# Shaping a minibinder for a methionine sulfoxide reductase

The starting design is a helical minibinder of 72 residues: SRQLRRMLYDLLEMIEAIEDKKMAKILEREIRELFKTGDVELLKEVVKRVVEYADNVPDDFLDEYEDYVENN

Its target is peptide-methionine (S)-S-oxide reductase from Bacteroidota: MNKRFHKIALGGGCHWCTEAVFQALNGVEKVEQGYVASAVPYDAFSEAVIVHFEPEIIPLEMLIEIHLHTHKSTSNHSFRSKYRSAIYFYSEAQKRDAQRIRAQLQEHFEQPLITQVLAFKHFQASRESLHDYYKSDPEKPFCKTYIVPKLQLLMQQYGKHLK

Modelled complex:
Amino acid sequence: MNKRFHKIALGGGCHWCTEAVFQALNGVEKVEQGYVASAVPYDAFSEAVIVHFEPEIIPLEMLIEIHLHTHKSTSNHSFRSKYRSAIYFYSEAQKRDAQRIRAQLQEHFEQPLITQVLAFKHFQASRESLHDYYKSDPEKPFCKTYIVPKLQLLMQQYGKHLK
Amino acid sequence: SRQLRRMLYDLLEMIEAIEDKKMAKILEREIRELFKTGDVELLKEVVKRVVEYADNVPDDFLDEYEDYVENN
Repeated sequence: MNKRFHKIALGGGCHWCTEAVFQALNGVEKVEQGYVASAVPYDAFSEAVIVHFEPEIIPLEMLIEIHLHTHKSTSNHSFRSKYRSAIYFYSEAQKRDAQRIRAQLQEHFEQPLITQVLAFKHFQASRESLHDYYKSDPEKPFCKTYIVPKLQLLMQQYGKHLK
Repeated sequence: SRQLRRMLYDLLEMIEAIEDKKMAKILEREIRELFKTGDVELLKEVVKRVVEYADNVPDDFLDEYEDYVENN
């Protein structure tokens, strides 16, 4: 019986915040921090992570739900080109699932989701010095202000998925 | 304002990660000027360059910044 790890790429906050959230989840094997490009007109690299996960432990639906609740998924601020709010699919089946899941999750939000479902095309890893930022020094003021509240949300509402 | 001061302290933290240390030093000086003046146009230019040169600008910060600029 083969254990199968699936991949999904997620953008929407800075890749430090996104890395910290998904590294905390049981069923997530690895989080690659960097930048993702899609097809034209979304072919510029934008901050994102690649999440490697075991779907029988944590399903894609849960990863997308957590992502939408841990970044400003209804805010189209003026810097979205660098911090694109996106779910990047690797297959047509995953595209259909992501579109369905996003549509179902819209009822959790009073404002329209601006999160796009886009094809994964290219990934560029960030500098190594940026990796594992939260784990290396969780007491930094940045971590307390922008990361810890997201981890508290995970504990309060998604606690069964925490490592 | 307290909101502005919190944003400026956050910006000082973000520029620590900027690789271009000459630019980081320029931005630090401008952030220190913002503590004194609160000049909204300078704030916009500083935030634009921090986003350009840093990889660590949180979504929550940018949302708060745009609310601040809209109301000031």

All structures and binding effects here are computed predictions, not experimental measurements.

The binder's loop from A54 to P58 lies against target W16, Y35, K82 and Y83. Helix 4 follows, presenting acidic side chains to target K72, H77, R80 and K150, and joins helix 3 around target F79. Helix 1 rests on target F142 and Y146, and the loop after it reaches target R127.

Each mutant is made from the best design so far and compared with it. Substitutions always refer to the binder.

## 1. D59L and D63N

Does D59L with D63N improve predicted binding? No, it is a large regression.

Binder D59 forms a salt bridge with target R80 and hydrogen bonds to target H77 and the K72 backbone, while binder D63 bonds to target S75. The mutant cannot be placed reliably, so its contacts are unknown. Removing acids beside a basic surface is a plausible cause.

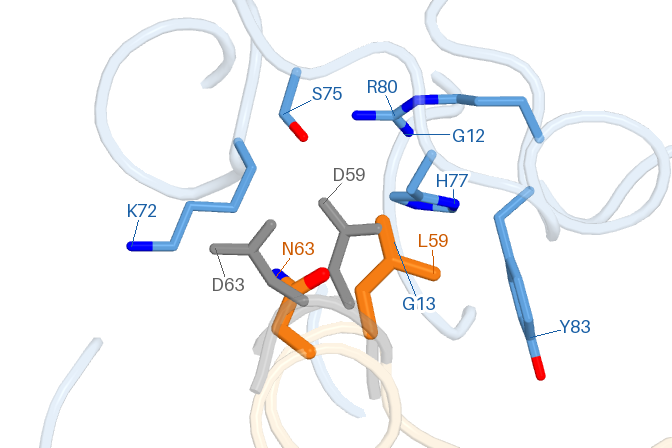
D59L and D63N near target K72, S75, H77 and R80, with old side chains gray, new ones orange and target residues blue. These views use one predicted model apiece and draw its polar contacts as dashes; the discussion ignores those that don't recur across predictions.

## 2. D55L and L62M

Is predicted binding increased, decreased or unchanged by D55L with L62M? Greatly decreased.

Binder D55 hydrogen bonds to target Y35 and pairs with target K82, while binder L62 nestles among target H77, F79 and Y83. Again no dependable pose emerges. Leucine cannot replace aspartate's polar bonds, but this pair does not isolate that loss.

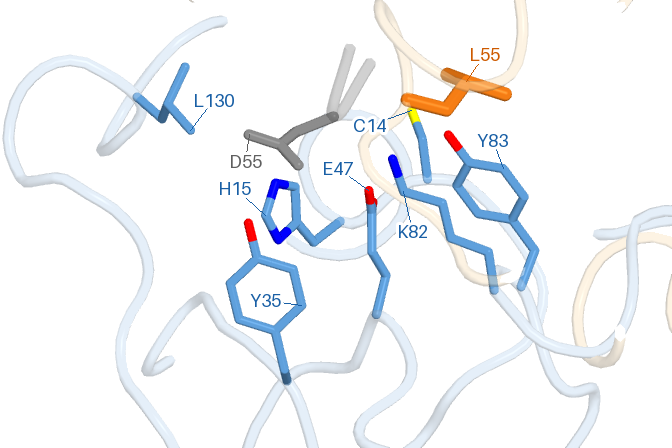
D55L laid onto the earlier design's pose, near target Y35, E47, K82 and L130.

## 3. M14F

Is M14F enhancing, neutral or detrimental for modelled affinity? Enhancing.

Binder M14 has no lasting target contact, whereas phenylalanine lies against target F142 and Y146. Binder E13 also gains contact with target P141 and a hydrogen bond to the F142 backbone. A rigid ring probably fits this aromatic patch better than a flexible chain. M14F is carried forward.

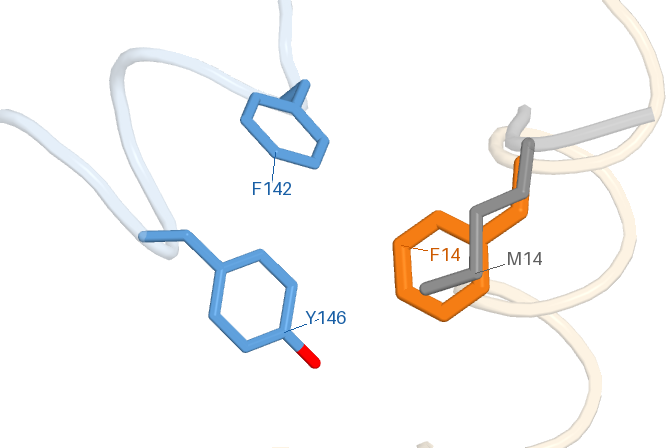
M14F beside target F142 and Y146.

## 4. F14W and N56M

Is F14W with N56M bad news for predicted binding? Yes, it is.

Tryptophan still meets target F142 and Y146, and methionine still touches target W16, but binder A17 loses its backbone hydrogen bond to target R127. Either the larger ring or the less polar loop residue could be responsible.

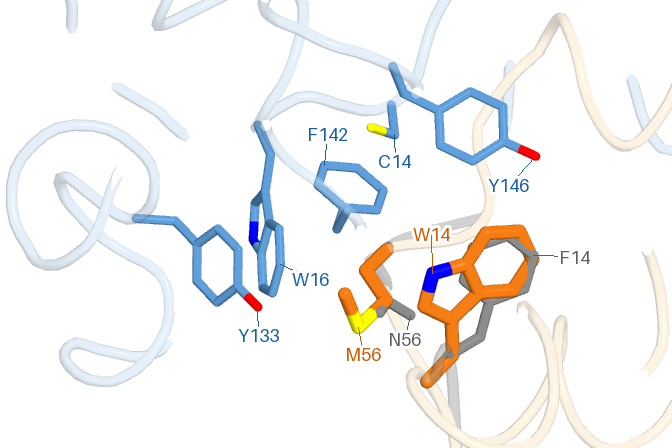
F14W and N56M near target C14, W16, F142 and Y146.

## 5. V57F

Is V57F expected to bind better than the best design so far? No, it is a large step backward.

Like valine, phenylalanine touches target Y83 and bonds to it through the backbone. Elsewhere, the bond from binder A17 to target R127 disappears. The extra bulk may shift how the binder sits, though the local contacts do not explain so large a drop.

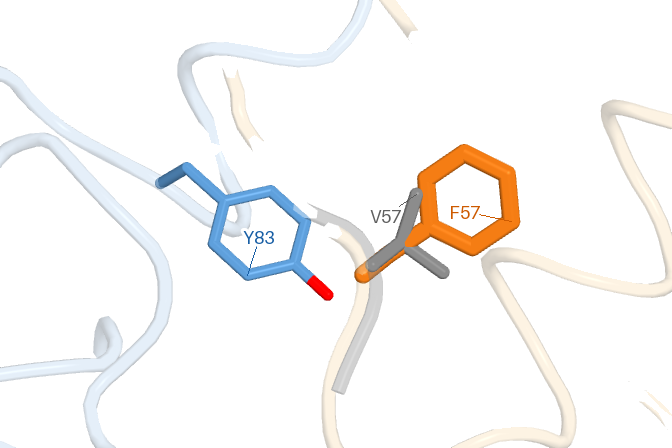
V57F beside target Y83.

## 6. V40I and V57F

Does V40I with V57F improve predicted binding? No, it is a large regression.

Binder position 40 makes no steady target contact with either side chain, and position 57 keeps its contacts with target Y83. Binder D55 loses its salt bridge to target K82, and binder D63 leaves target K72. Since V57F fares similarly alone, it is the likely cause.

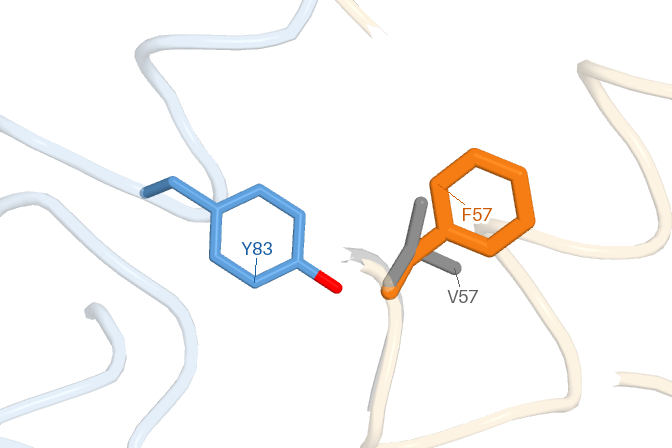
V57F in the double mutant, beside target Y83.

## 7. K48W and E52D

Do K48W and E52D leave computed binding increased, decreased or unchanged? Decreased.

Binder K48 only grazes target F79, while tryptophan rests against both S78 and F79 of the target. Either acid at binder position 52 just brushes target K82. The added contact brings no net benefit, and the contacts do not reveal why.

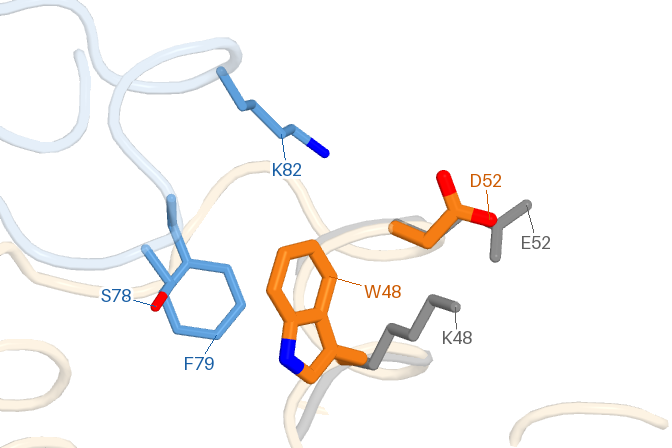
K48W and E52D near target S78, F79 and K82.

## 8. D10M and A54G

Is D10M with A54G enhancing, neutral or detrimental for predicted affinity? Enhancing.

Methionine gives up aspartate's hydrogen bond to target Y146 but stays against that residue. Glycine preserves the backbone bond to target K82. Nearby, binder N56 gains contact with target C14 and hydrogen bonds with target W16 and E47, although binder E13 leaves target F142 and binder D55 loses its bridge to target K82.

Glycine may let the loop settle, or methionine may suit the aromatic surface. Neither is isolated, and both are carried forward.

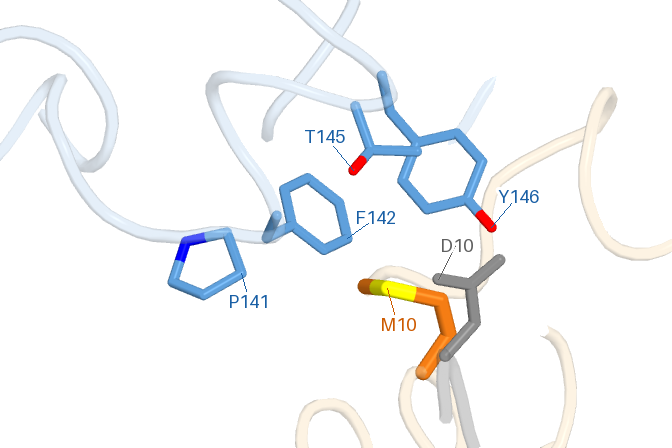
D10M near target P141, F142, T145 and Y146.

## 9. D59E and D60H

Is D59E with D60H bad news for modelled binding? Yes, very bad news.

Glutamate keeps the salt bridge to target R80 but lacks aspartate's hydrogen bond to target H77. Histidine stays on target Y146 while giving up salt bridges to target K72 and K150. Binder D63 now pairs with target K72 but releases target S75. Both the added length at 59 and the lost charge at 60 may contribute.

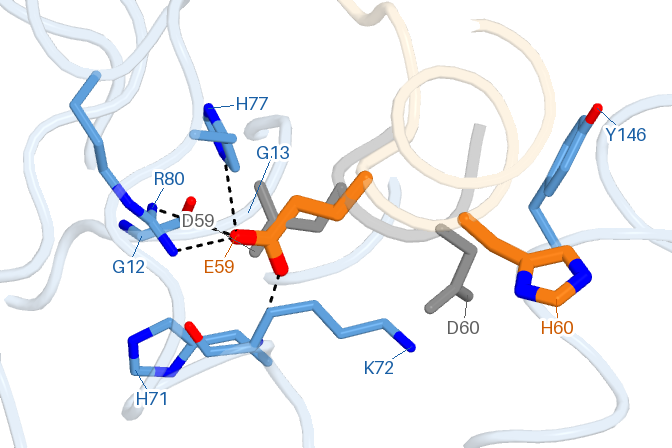
D59E and D60H near target K72, H77, R80 and Y146.

## 10. M10H

Is M10H predicted to improve on the best design so far? No, it is on par.

Histidine retains contact with target Y146 and adds target T145, while binder E13 regains target F142. These additions bring no clear advantage, suggesting a tolerant position. Methionine stays.

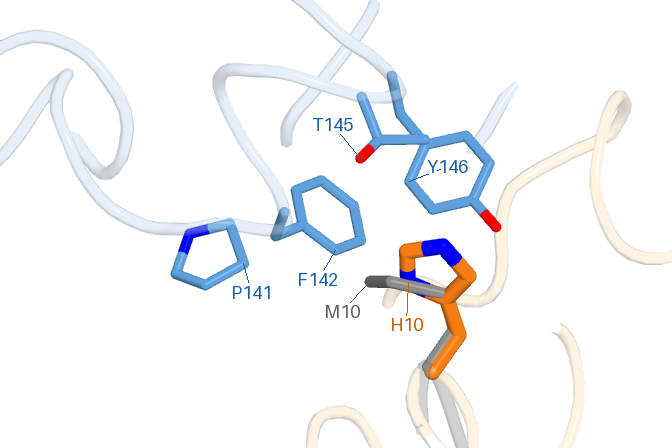
M10H near target P141, F142, T145 and Y146.

## 11. E19D and D59L

Does E19D with D59L improve computed binding? No, it is a large regression.

Binder D19 stays against target R127 and forms a salt bridge with it. Binder L59 touches target H77 and Y83 but forfeits aspartate's polar bonds to target K72, H77 and R80. A nonpolar side chain in this polar pocket seems the likelier cause.

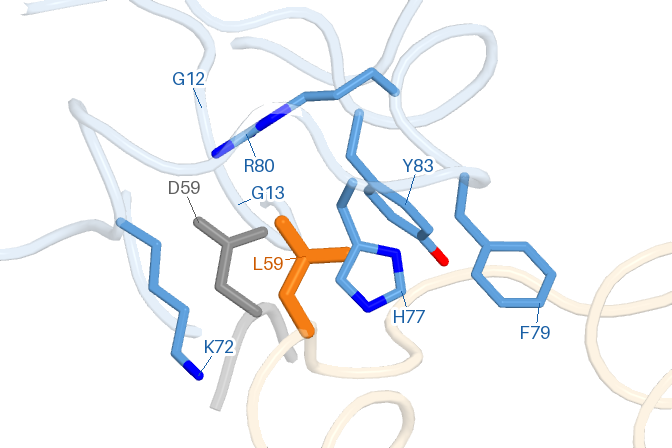
D59L near target K72, H77, R80 and Y83.

## 12. A17P and D60E

Is predicted binding increased, decreased or unchanged by A17P with D60E? Increased.

Proline keeps alanine's contact with target W16 and its backbone bond to target R127. Glutamate retains target Y146 and the salt bridge to target K150, but drops the bridge to target K72. The contacts do not explain the gain, which cannot be assigned to either substitution. Both are carried forward.

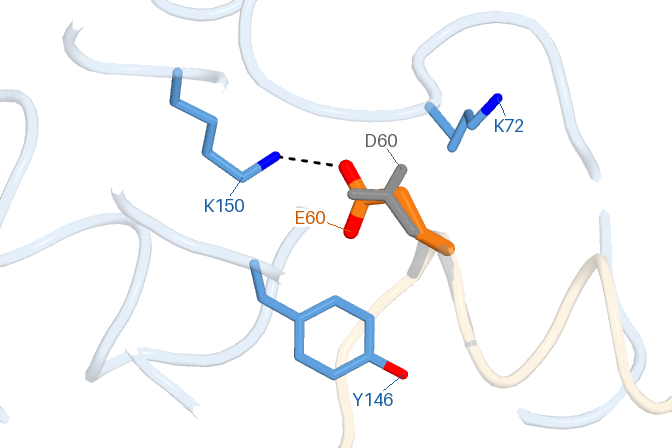
D60E near target K72, Y146 and K150.

## 13. E66Y

Is E66Y enhancing, neutral or detrimental for expected affinity? Detrimental.

Tyrosine preserves glutamate's contact with target H77 and hydrogen bonds to target S78, and also reaches target F79. However, binder Y65 loses target F79 and binder L62 loses target Y83. The new ring may displace neighbours that were already well seated.

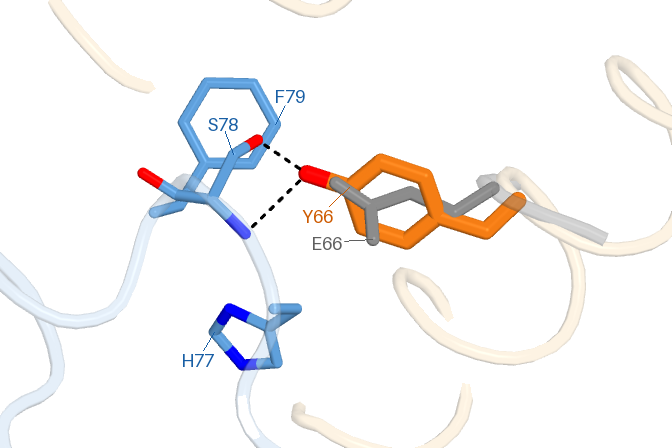
E66Y beside target H77, S78 and F79.

## 14. P17N

Is P17N bad news for predicted binding? No, it is neither good nor bad.

Asparagine, like proline, touches target W16 and bonds to target R127 through its backbone. That bond needs no particular side chain, which may explain the tolerance. Proline stays.

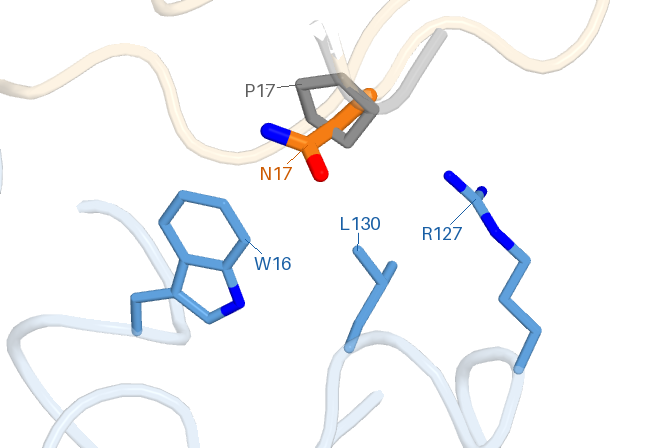
P17N near target W16, R127 and L130.

## 15. E66D

Is E66D expected to bind better than the best design so far? No, it is on par.

The shorter acid loses contact with target H77 but keeps the hydrogen bonds to target S78, and binder D63 gains a salt bridge to target K72. Either acid appears adequate here. Glutamate stays.

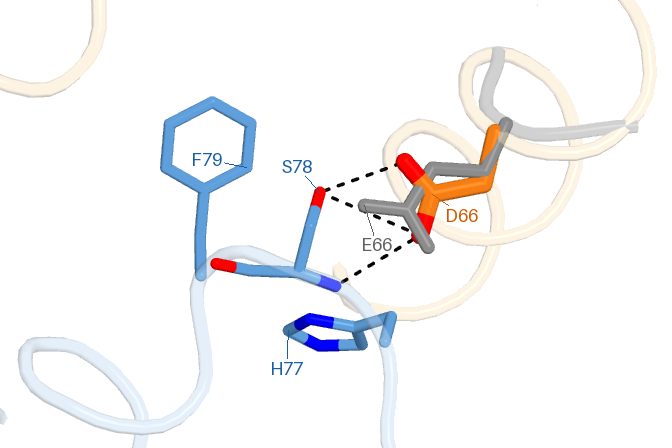
E66D beside target H77, S78 and F79.

## 16. M10W

Does M10W improve modelled binding? No, it is neither better nor worse.

Methionine touches target Y146, while tryptophan also spreads over target P141, F142 and T145. Meanwhile binder E13, P17 and F61 lose their contacts with target P141, W16 and Y146, respectively. Gains and losses may cancel, and methionine is retained.

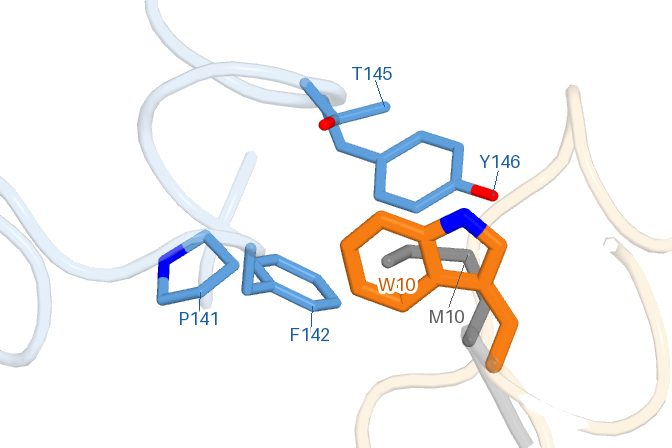
M10W near target P141, F142, T145 and Y146.

## 17. L62M

Does L62M leave predicted binding increased, decreased or unchanged? Essentially unchanged.

Methionine sits among target H77, F79 and Y83 just as leucine does, so leucine stays. This tolerance points to D55L as the likelier problem in mutant 2, although the surrounding design differs.

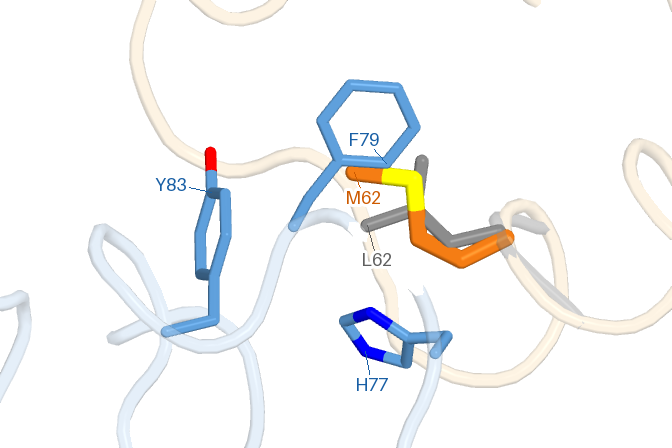
L62M among target H77, F79 and Y83.

## 18. F14L and E19F

Is F14L with E19F enhancing, neutral or detrimental for computed affinity? Strongly detrimental.

Binder L14 reaches target F142 but no longer target Y146. Binder F19 makes no lasting contact, giving up glutamate's salt bridge to target R127. New contacts from binder I18 to target W16 and R127 do not compensate. Reduced aromatic packing and the lost charge pair may both matter.

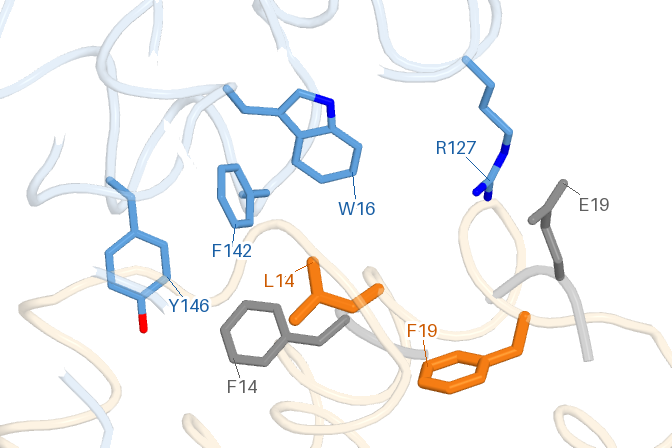
F14L and E19F near target W16, R127, F142 and Y146.

## What the predictions favor

The best design overall is mutant 12: SRQLRRMLYMLLEFIEPIEDKKMAKILEREIRELFKTGDVELLKEVVKRVVEYGDNVPDEFLDEYEDYVENN

It carries D10M, M14F, A17P, A54G and D60E. It is predicted to bind far better than the start, with a confidently modelled interface.

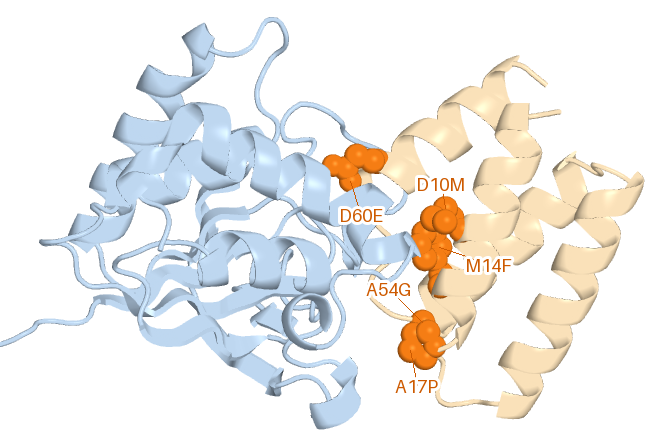
The whole final complex, with the target pale blue, the binder pale orange and side chains that differ from the start as orange spheres.

The predictions favor acids facing the target's basic and polar residues. Binder D59 suits the pocket of target K72, H77 and R80, and every mutant that replaces it fares far worse, though always alongside another substitution. Binder D55 meets target Y35 and R127, binder E60 pairs with target K150, and binder E19 pairs with target R127. The evidence for these acids also comes from paired substitutions. At binder position 66, either acid serves target S78.

Against the target's aromatic surfaces, the predictions favor nonpolar side chains of fitting size. Phenylalanine at binder position 14, on target F142 and Y146, is the only gain traced to a single substitution. Valine at 57 and leucine or methionine at 62 suit target Y83. The best design combines G54 with N56 in its central loop, while binder positions 10 and 17 tolerate some variety.

The predictions argue against nonpolar replacements for these acids and against bulky rings at binder positions 57 and 66. Extra contact alone is a poor guide, because a larger side chain can reach more of the target while its neighbours lose their hold.